# Mutating a nanobody against the UPF0473 protein BT9727_4118

The surface this nanobody covers is rich in acidic side chains, with hydrophobic patches on its strands and along a helix. It belongs to the UPF0473 protein BT9727_4118 from Bacillus thuringiensis subsp. konkukian. All structures and outcomes here are computed predictions, with no experimental measurement behind them.

Target sequence: MEENQITIVDEKGNEHLCEIIFTFDAEKFGKKSYVVFSPIGEVDEDGDQIYDAMAYEQNEEEGGTLLPIESEEEWEMVQEMFNTLADEQEAE

Starting nanobody: QVQLQESGGGLVQPGGSLRLSCAASGFTLRYYRSYWVRQAPEKGLEWVSTISSYFGFLYYKESVKGRFTVSRDNAKNTLYLQMNSLKPEDAAQYYCATGSLSKHPDKLGYRGQGTQVTVSS

In silico complex, binder last:
């Protein structure tokens, strides 16, 4: 039902439906998965879609837990992956 | 014309408190993940705390949980770090930084010039 969507509850308890844009796995910062997502129906002040990312710890038994991206190096890796996918989609 | 400007650093005794500010101009802080990093002479850049973009989730390095509080005032477009119970190992140059995922290179991320926190008796 919600294969490409996730509900994020903010610090005030408000629910926000988000689209999962992509996920990927990497081992450079531990055994982690990463999820890039965007709140549905929201744009920034320039009208651009808002994207954010979190790590997701892959555990065989329970699935994972969303984790912060803790370092600038980790964020840069995620940014590079996003840029790679955006370049491939730049046809329009 | 995008700018992040940190302030609020200074000299404090162990156990004391400081509040760091990071004023943003040229962009709306809420649409970016924002974070504090610090650099001490014997370490490289060390992540301290994050507030996520639109949703405002708060994350902390384990060693500062319960002592530091990150917050964002959207009306003032300013990020804060409240530091309580300061220890000598917290002494460092503190930087605020932002990032977003974007197809535009000019929205990739920004970092300020830093503010010094010194903890000594």
């Amino acid at each position: 039902m919600e294969e490409n969507q996730i509900t994020i509850v903010d610090e005030k308890g408000n629910e926000h439906l988000c689209e999962i844009i992509f996920t990927f796995d990497a081992e450079k910062f531990g055994k982690k998965s990463y999820v890039v997502f965007s709140p549905i129906g929201e744009v920034d002040e320039d009208g651009d879609q808002i994207y954010d990312a979190m790590a997701y710890e892959q555990n065989e038994e329970e699935g994972g837990t969303l984790l912060p991206i803790e370092s600038e190096e980790e964020w840069e890796m995620v940014q590079e992956m996003f840029n790679t996918l955006a370049d491939e989609q730049e046809a329009e | 014309q995008v700018q992040l400007q940190e302030s609020g650093g200074g000299l404090v005794q162990p156990g004391g408190s400081l509040r760091l500010s990071c004023a943003a101009s040229g962009f709306t802080l809420r649409y970016y993940r924002s974070y504090w990093v610090r650099q001490a002479p014997e370490k490289g850049l060390e992540w301290v705390s994050t507030i996520s973009s639109y949703f405002g989730f708060l994350y902390y390095k384990e060693s500062v949980k319960g002592r530091f509080t990150v917050s964002r005032d959207n009306a003032k477009n300013t990020l804060y770090l409240q530091m309580n119970s300061l220890k000598p190992e917290d002494a460092a140059q503190y930087y605020c930084a932002t990032g977003s995922l974007s197809k535009h290179p000019d929205k990739l991320g920004y970092r300020g010039q830093g503010t010094q926190v010194t903890v000594s008796s």

Numbering runs sequentially along each chain and follows no antibody scheme. At the start, the binder's CDR1 reaches the target's Glu45 through Thr28, and its Ile69 and Trp75 through Arg33. In CDR2, Phe55 and Phe57 lie on the target strand around Ile8. In CDR3, Leu101 nestles among target residues including Tyr51, Trp75 and Phe82, while Lys107 pairs with the target's Asp44, Asp46 and Asp48.

Each variant is built on and compared with the incumbent, the best design so far.

## Ser53→Thr/Leu58→Lys

Ser53→Thr/Leu58→Lys, both in CDR2, roughly matches the starting design in silico and is not kept. Thr53 preserves the hydrogen bond to the target's Asp52 and adds packing and a backbone bond there. Lys58 forms a salt bridge with the target's Glu11, which leucine only grazes. Losses elsewhere, including the bond from binder Thr28 to target Glu45, may offset these gains.

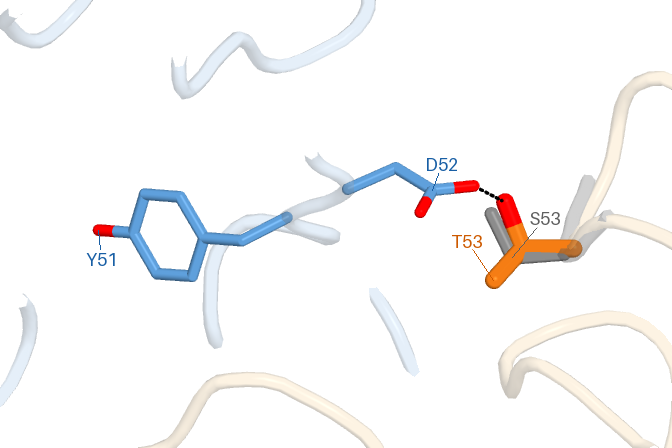
Ser53→Thr beside the target's Tyr51 and Asp52, with the old side chain gray, the new one orange and target residues blue. Here and below, any dashes link polar atoms that lie close in one sampled model; the text goes by what most predictions agree on, which may be fewer bonds.

## Ser52→His/Tyr54→Glu

The CDR2 pair Ser52→His/Tyr54→Glu underperforms in silico and is dropped. In the incumbent, Tyr54 leans on and hydrogen bonds to the target's Glu42, while Ser52 skims the target's Asp52. The variant cannot be placed reliably, so its contacts are unknown. Glutamate may be repelled by Glu42, or histidine may be too bulky.

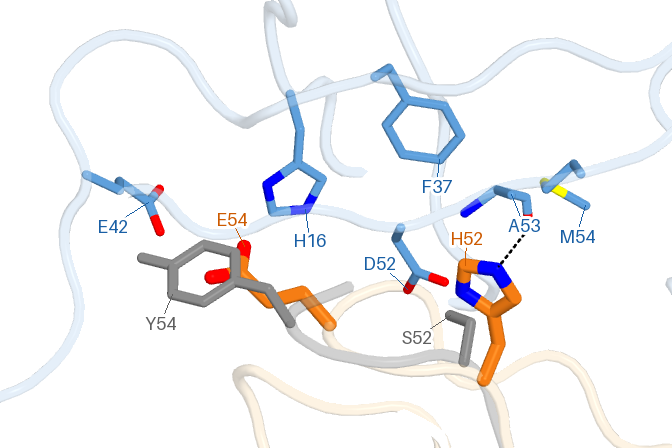
Tyr54→Glu and Ser52→His, with target residues including His16, Glu42 and Asp52.

## Tyr35→Lys/Gly56→Lys

With Tyr35→Lys/Gly56→Lys, performance in silico is about level, and the incumbent stays. Marginal contacts become salt bridges, from Lys35 in CDR1 to the target's Glu72 and from Lys56 in CDR2 to its Glu11. Meanwhile, the binder's Trp47 and Tyr54 lose some packing. Exposed charge pairs often gain little, since water already solvates both partners well.

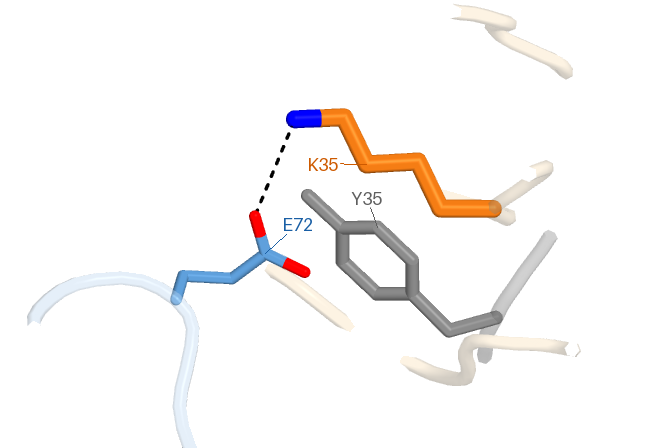
Tyr35→Lys next to the target's Glu72.

## Arg33→Leu/Tyr54→Asn

Arg33→Leu/Tyr54→Asn underperforms the incumbent in silico and is discarded. The binder's Arg33 rests on the target's Trp75 and donates a hydrogen bond to the backbone of its Ile69, which a leucine side chain cannot do. Asparagine lacks the ring and reach that Tyr54 brings to the target's Glu42. Either loss could matter, but there is no dependable model of the complex to inspect.

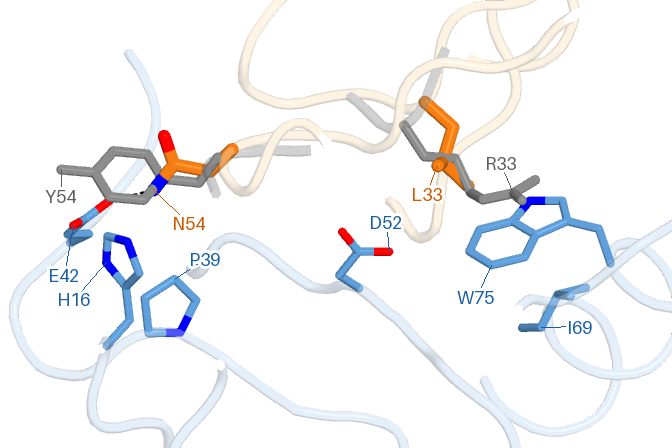
Tyr54→Asn and Arg33→Leu, with target residues including Glu42, Ile69 and Trp75.

## Thr50→Ile/Gly56→Arg

Combining Thr50→Ile/Gly56→Arg in CDR2 gives a variant that underperforms in silico, so neither is retained. Thr50 has no consistent target partner, Gly56 only brushes the target's Glu11, and the variant's placement is uncertain. The contacts do not explain this result. Lysine is tolerated at binder position 56 in an earlier variant, so positive charge alone is an unlikely cause.

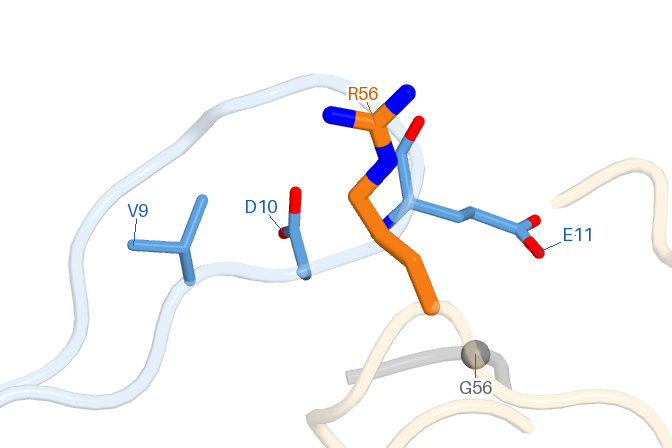
Gly56→Arg near the target's Val9, Asp10 and Glu11, with the old binder laid onto the new pose.

## Phe55→Glu/Phe57→Ile/Leu101→Glu

In silico, Phe55→Glu/Phe57→Ile/Leu101→Glu underperforms and is rejected. The incumbent's Phe55 covers the target's Ile8, His16 and Phe37, with Phe57 alongside, and Leu101 occupies the pocket around the target's Val36, Trp75 and Phe82. No convincing binding mode emerges for the variant. Burying carboxylates in these largely nonpolar sites on an acidic protein is probably costly, although the mutations are not tested separately.

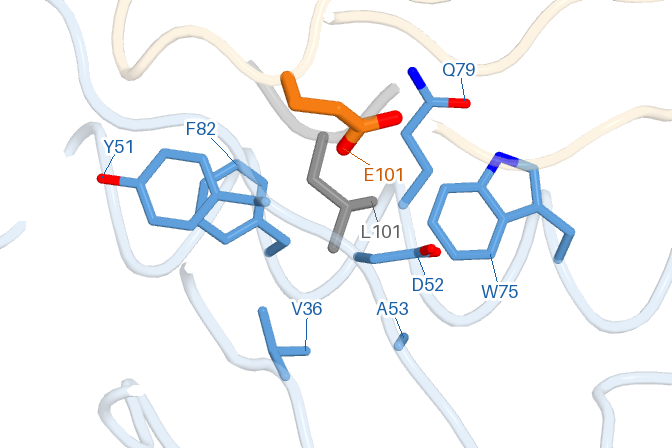
Leu101→Glu among target residues including Val36, Tyr51, Trp75 and Phe82.

## Phe57→Lys/Ser102→Leu

The Phe57→Lys/Ser102→Leu variant underperforms in silico, leaving the incumbent in place. Binder Phe57 lies along the target's Ile8, Val9 and Asp10, while Ser102 in CDR3 scarcely reaches the target's Phe82 and Asn83. The new arrangement is too uncertain to interpret. Losing a flat aromatic surface and crowding the target helix with leucine are both plausible causes.

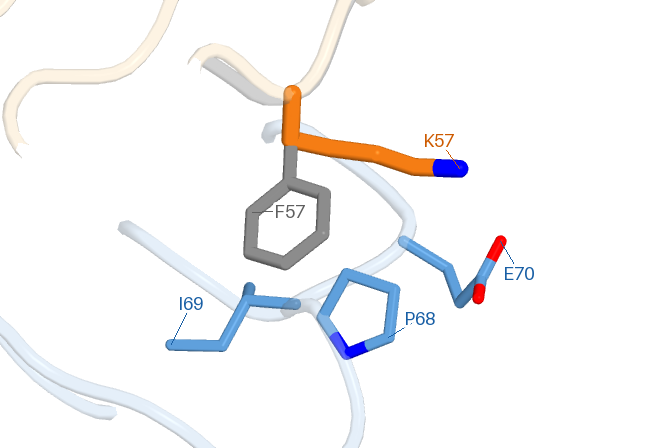
Phe57→Lys with the target's Pro68, Ile69 and Glu70, the old binder superimposed on the new pose.

## Leu101→Met/Lys107→Tyr/Leu108→Thr

Three CDR3 mutations, Leu101→Met/Lys107→Tyr/Leu108→Thr, roughly tie with the incumbent in silico and are not adopted. Met101 still meets the target's Trp75, Gln79 and Phe82, though it reaches less of the pocket. Tyr107 gives up the salt bridges to the target's aspartates, and Thr108 loses contact with its Gln79. This tolerance suggests that the pocket accepts another hydrophobic residue and that Lys107 is dispensable.

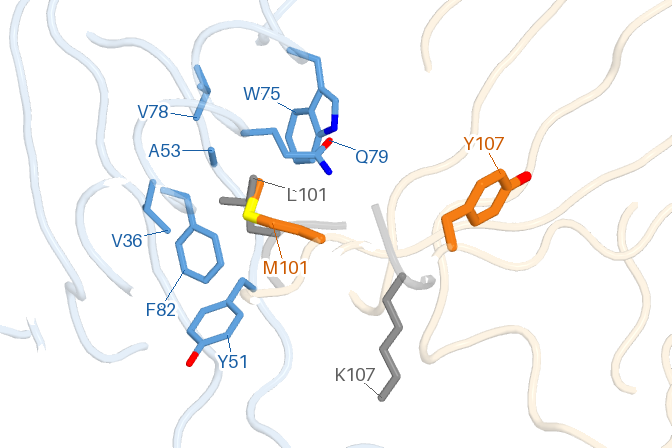
Leu101→Met and Lys107→Tyr, with target residues including Tyr51, Trp75, Gln79 and Phe82.

## Thr28→Ser/Leu108→Arg

Thr28→Ser/Leu108→Arg slightly outperforms the starting design in silico and becomes the incumbent. Ser28 keeps threonine's hydrogen bonds to the target's Glu45, and Arg108 lies against the target's Gln79 as leucine does. The new contacts arise elsewhere: binder Phe57 reaches target Met54, and binder His104 hydrogen bonds to target Asp48. Arginine's charge may suit the acidic surroundings, but its effect is not isolated.

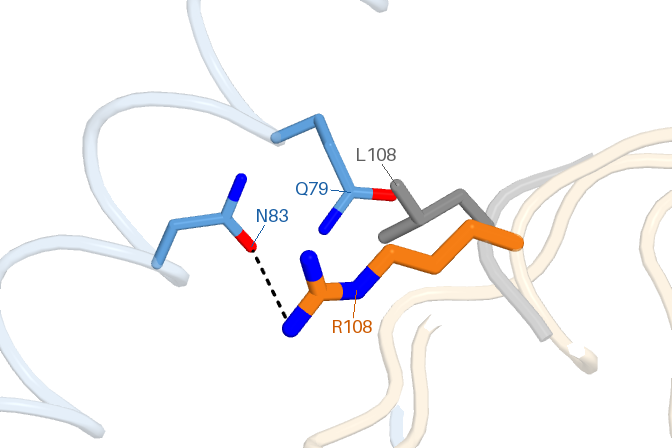
Leu108→Arg beside the target's Gln79 and Asn83.

## Phe57→Tyr/Gly99→Ser/Asp106→Glu

With Phe57→Tyr/Gly99→Ser/Asp106→Glu, the design outperforms the incumbent in silico, and all three mutations carry forward. Tyr57 moves from the target's Ile8 strand to its Pro68. In CDR3, Ser99 sits against the target's Trp75 and hydrogen bonds to it and to Gln79, where glycine makes almost no contact. Binder position 106 has no lasting partner before or after.

The binder's Arg33, Trp47 and Thr50 also engage the target's Glu72, so the benefit may come from a broader resettling of the interface.

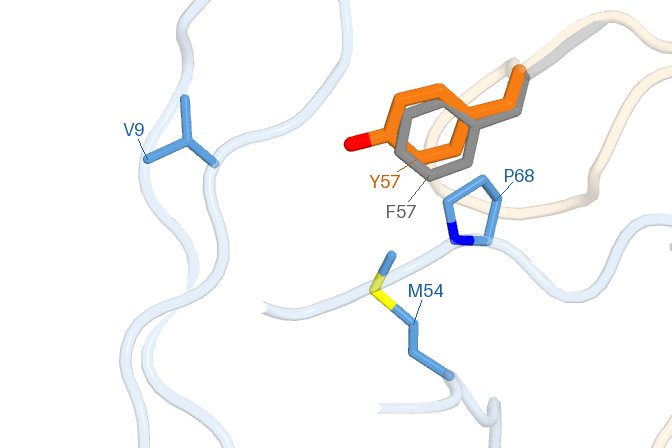
Phe57→Tyr with the target's Val9, Met54 and Pro68, the old binder overlaid on the new pose.

## Ser99→Asp/Glu106→Asp

Ser99→Asp/Glu106→Asp underperforms in silico and is set aside. Asp99 keeps contact with the target's Trp75 but loses the bond to its Gln79, and binder Arg33 lets go of target Ile69 and Glu72. Since binder position 106 still makes no regular contact, the likelier cause is a negative charge at 99 against an acidic helix.

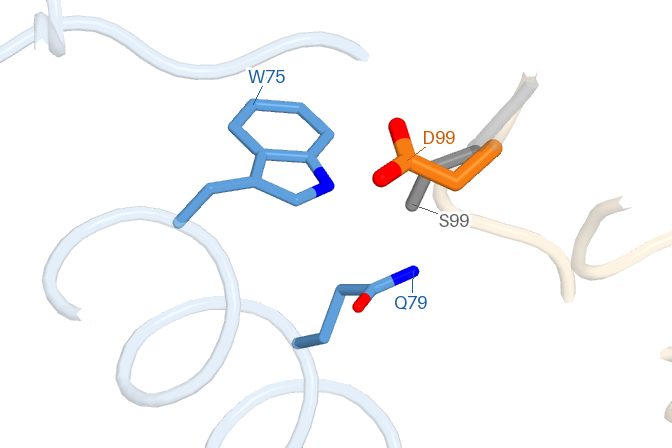
Ser99→Asp beside the target's Trp75 and Gln79.

## Ser53→Gly/His104→Asn

Ser53→Gly/His104→Asn makes little difference in silico, so the incumbent stands. Gly53 loses serine's hydrogen bond to the target's Asp52, and the shorter Asn104 in CDR3 loses histidine's bond and packing with the target's Asp48. Binder Phe55 gains contact with Asp52. Either the lost bonds are worth little or opposing effects cancel.

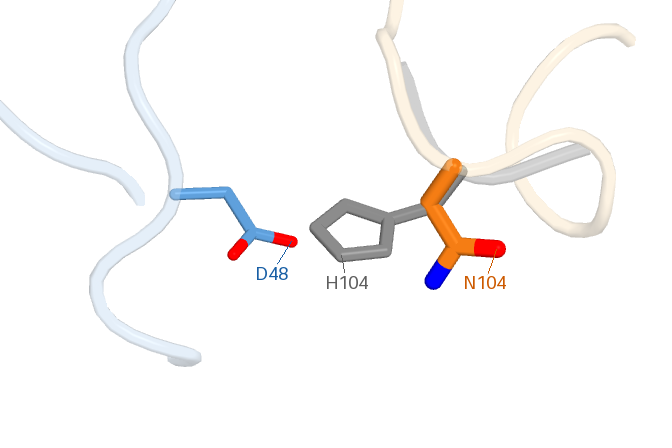
His104→Asn near the target's Asp48.

## Tyr32→Glu/His104→Asn

The pair Tyr32→Glu/His104→Asn performs on a par with the incumbent in silico and is not kept. Neither tyrosine nor glutamate at CDR1 position 32 holds a target contact, and Asn104 again hardly reaches the target's Asp48. A new bond from binder Tyr57 to the backbone of target Glu11 may compensate.

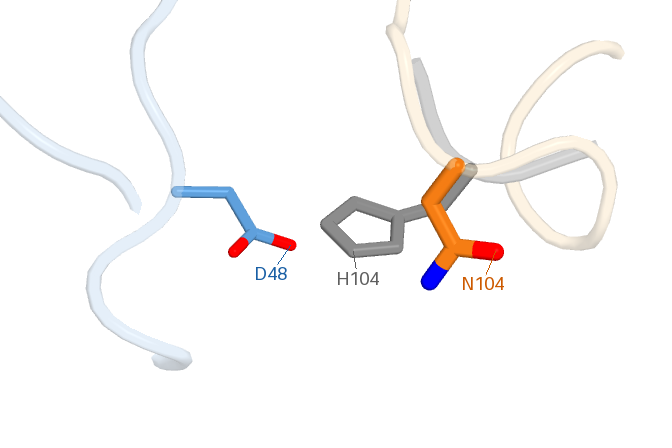
His104→Asn shown with the target's Asp48.

## Ser34→Met/Ser53→Gly/His104→Asn

For Ser34→Met/Ser53→Gly/His104→Asn, the result in silico is about even, and the incumbent remains. Met34 in CDR1, like serine, has no stable target partner, while Gly53 and Asn104 give up their bonds to the target's Asp52 and Asp48. Binder Tyr32 gains a bond to target Asp44 as Ser99 and Arg108 lose bonds to target Gln79, possibly an even trade.

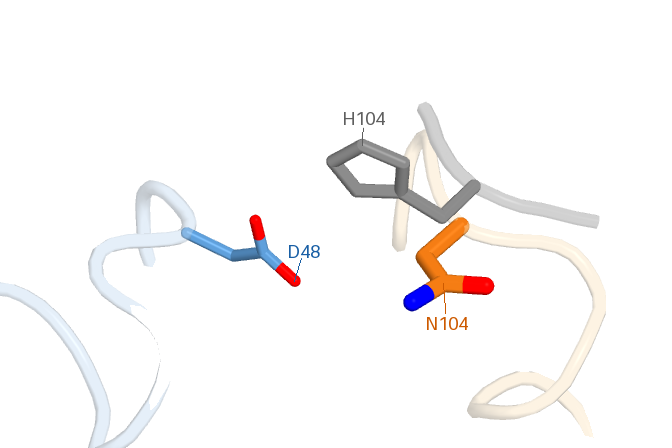
His104→Asn alongside Asp48 of the target.

## Tyr32→Glu/Ser53→Gly

Tyr32→Glu/Ser53→Gly outperforms the incumbent in silico and replaces it. The local contacts do not explain why: Glu32 sits near the like-charged target Asp44, and Gly53 forfeits the bond to target Asp52. Elsewhere, the target's Glu45 gains packing from binder Ser28 and a salt bridge from Arg30, though binder Ser99 loses its bond to target Gln79.

Each mutation is neutral when paired with His104→Asn. They may need each other, or losing His104 may mask a benefit.

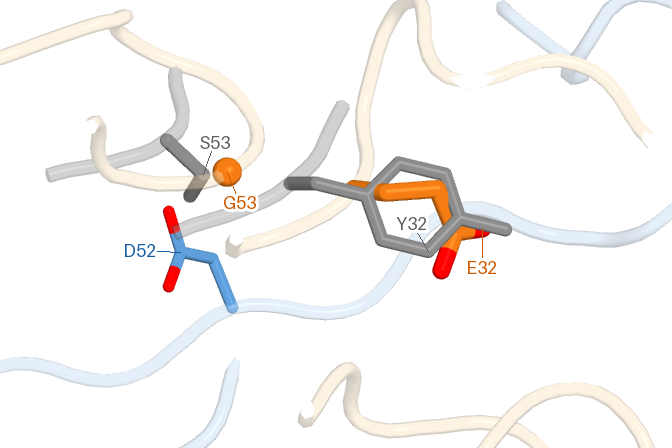
Ser53→Gly and Tyr32→Glu, with the target's Asp52.

## Ser28→Thr/Ser99→Asp/Glu106→Asp

Ser28→Thr/Ser99→Asp/Glu106→Asp underperforms by a wide margin in silico and is rejected. Thr28 still touches the target's Glu45 but loses the hydrogen bond, and binder position 106 remains unengaged. Asp99 adds bonds to the target's Gln79, yet lies close to its Glu72 and Glu76. The binder's Arg33, Trp47 and Thr50 all lose their hold on Glu72. Charge repulsion would fit both Asp99 variants, although neither isolates that mutation.

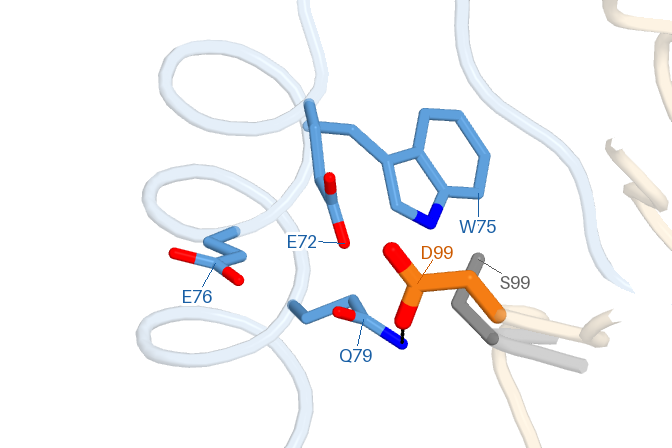
Ser99→Asp among the target's Glu72, Trp75, Glu76 and Gln79.

## The final design and what this target wants

The best design overall is Thr28→Ser/Tyr32→Glu/Ser53→Gly/Phe57→Tyr/Gly99→Ser/Asp106→Glu/Leu108→Arg. It far outperforms the start in silico, and its interface is predicted with moderate confidence.

Final nanobody: QVQLQESGGGLVQPGGSLRLSCAASGFSLRYERSYWVRQAPEKGLEWVSTISGYFGYLYYKESVKGRFTVSRDNAKNTLYLQMNSLKPEDAAQYYCATSSLSKHPEKRGYRGQGTQVTVSS

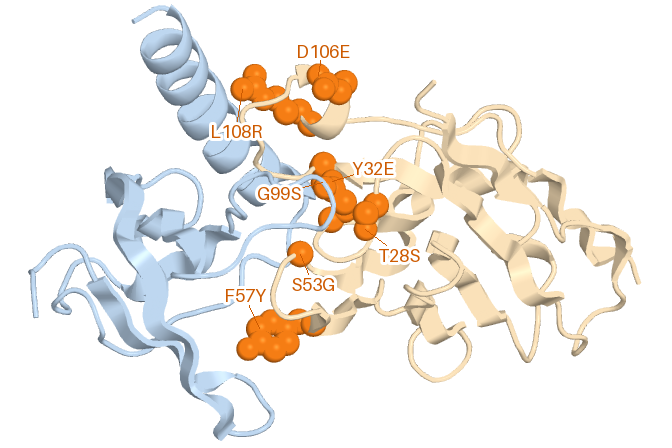
The whole final complex, with the target pale blue, the binder pale orange and side chains that differ from the start as orange spheres.

The predictions favor a hydrophobic residue at binder position 101, leucine or methionine, facing the target's Trp75 and Phe82. They also favor an aromatic CDR2, with Tyr54 near the target's His16 and Glu42, Phe55 over its Ile8 and Phe37, and a ring at binder position 57. These preferences are inferred from mutations made in combination.

Around those anchors, the favored binder holds the target's Glu72 with Arg33, Trp47 and Thr50, and places a small, neutral Ser99 by the target's Trp75. Its Ser28 and Arg30 meet target Glu45, His104 meets target Asp48, and Arg108 reaches target Asn83 and Asp87.

Charge appears to matter by location. Extra lysine salt bridges bring no clear predicted gain, and glutamate is accommodated at binder positions 32 and 106. What the predictions suggest avoiding is an acidic side chain at binder position 54, 55, 99 or 101, where it would press directly against this already acidic target.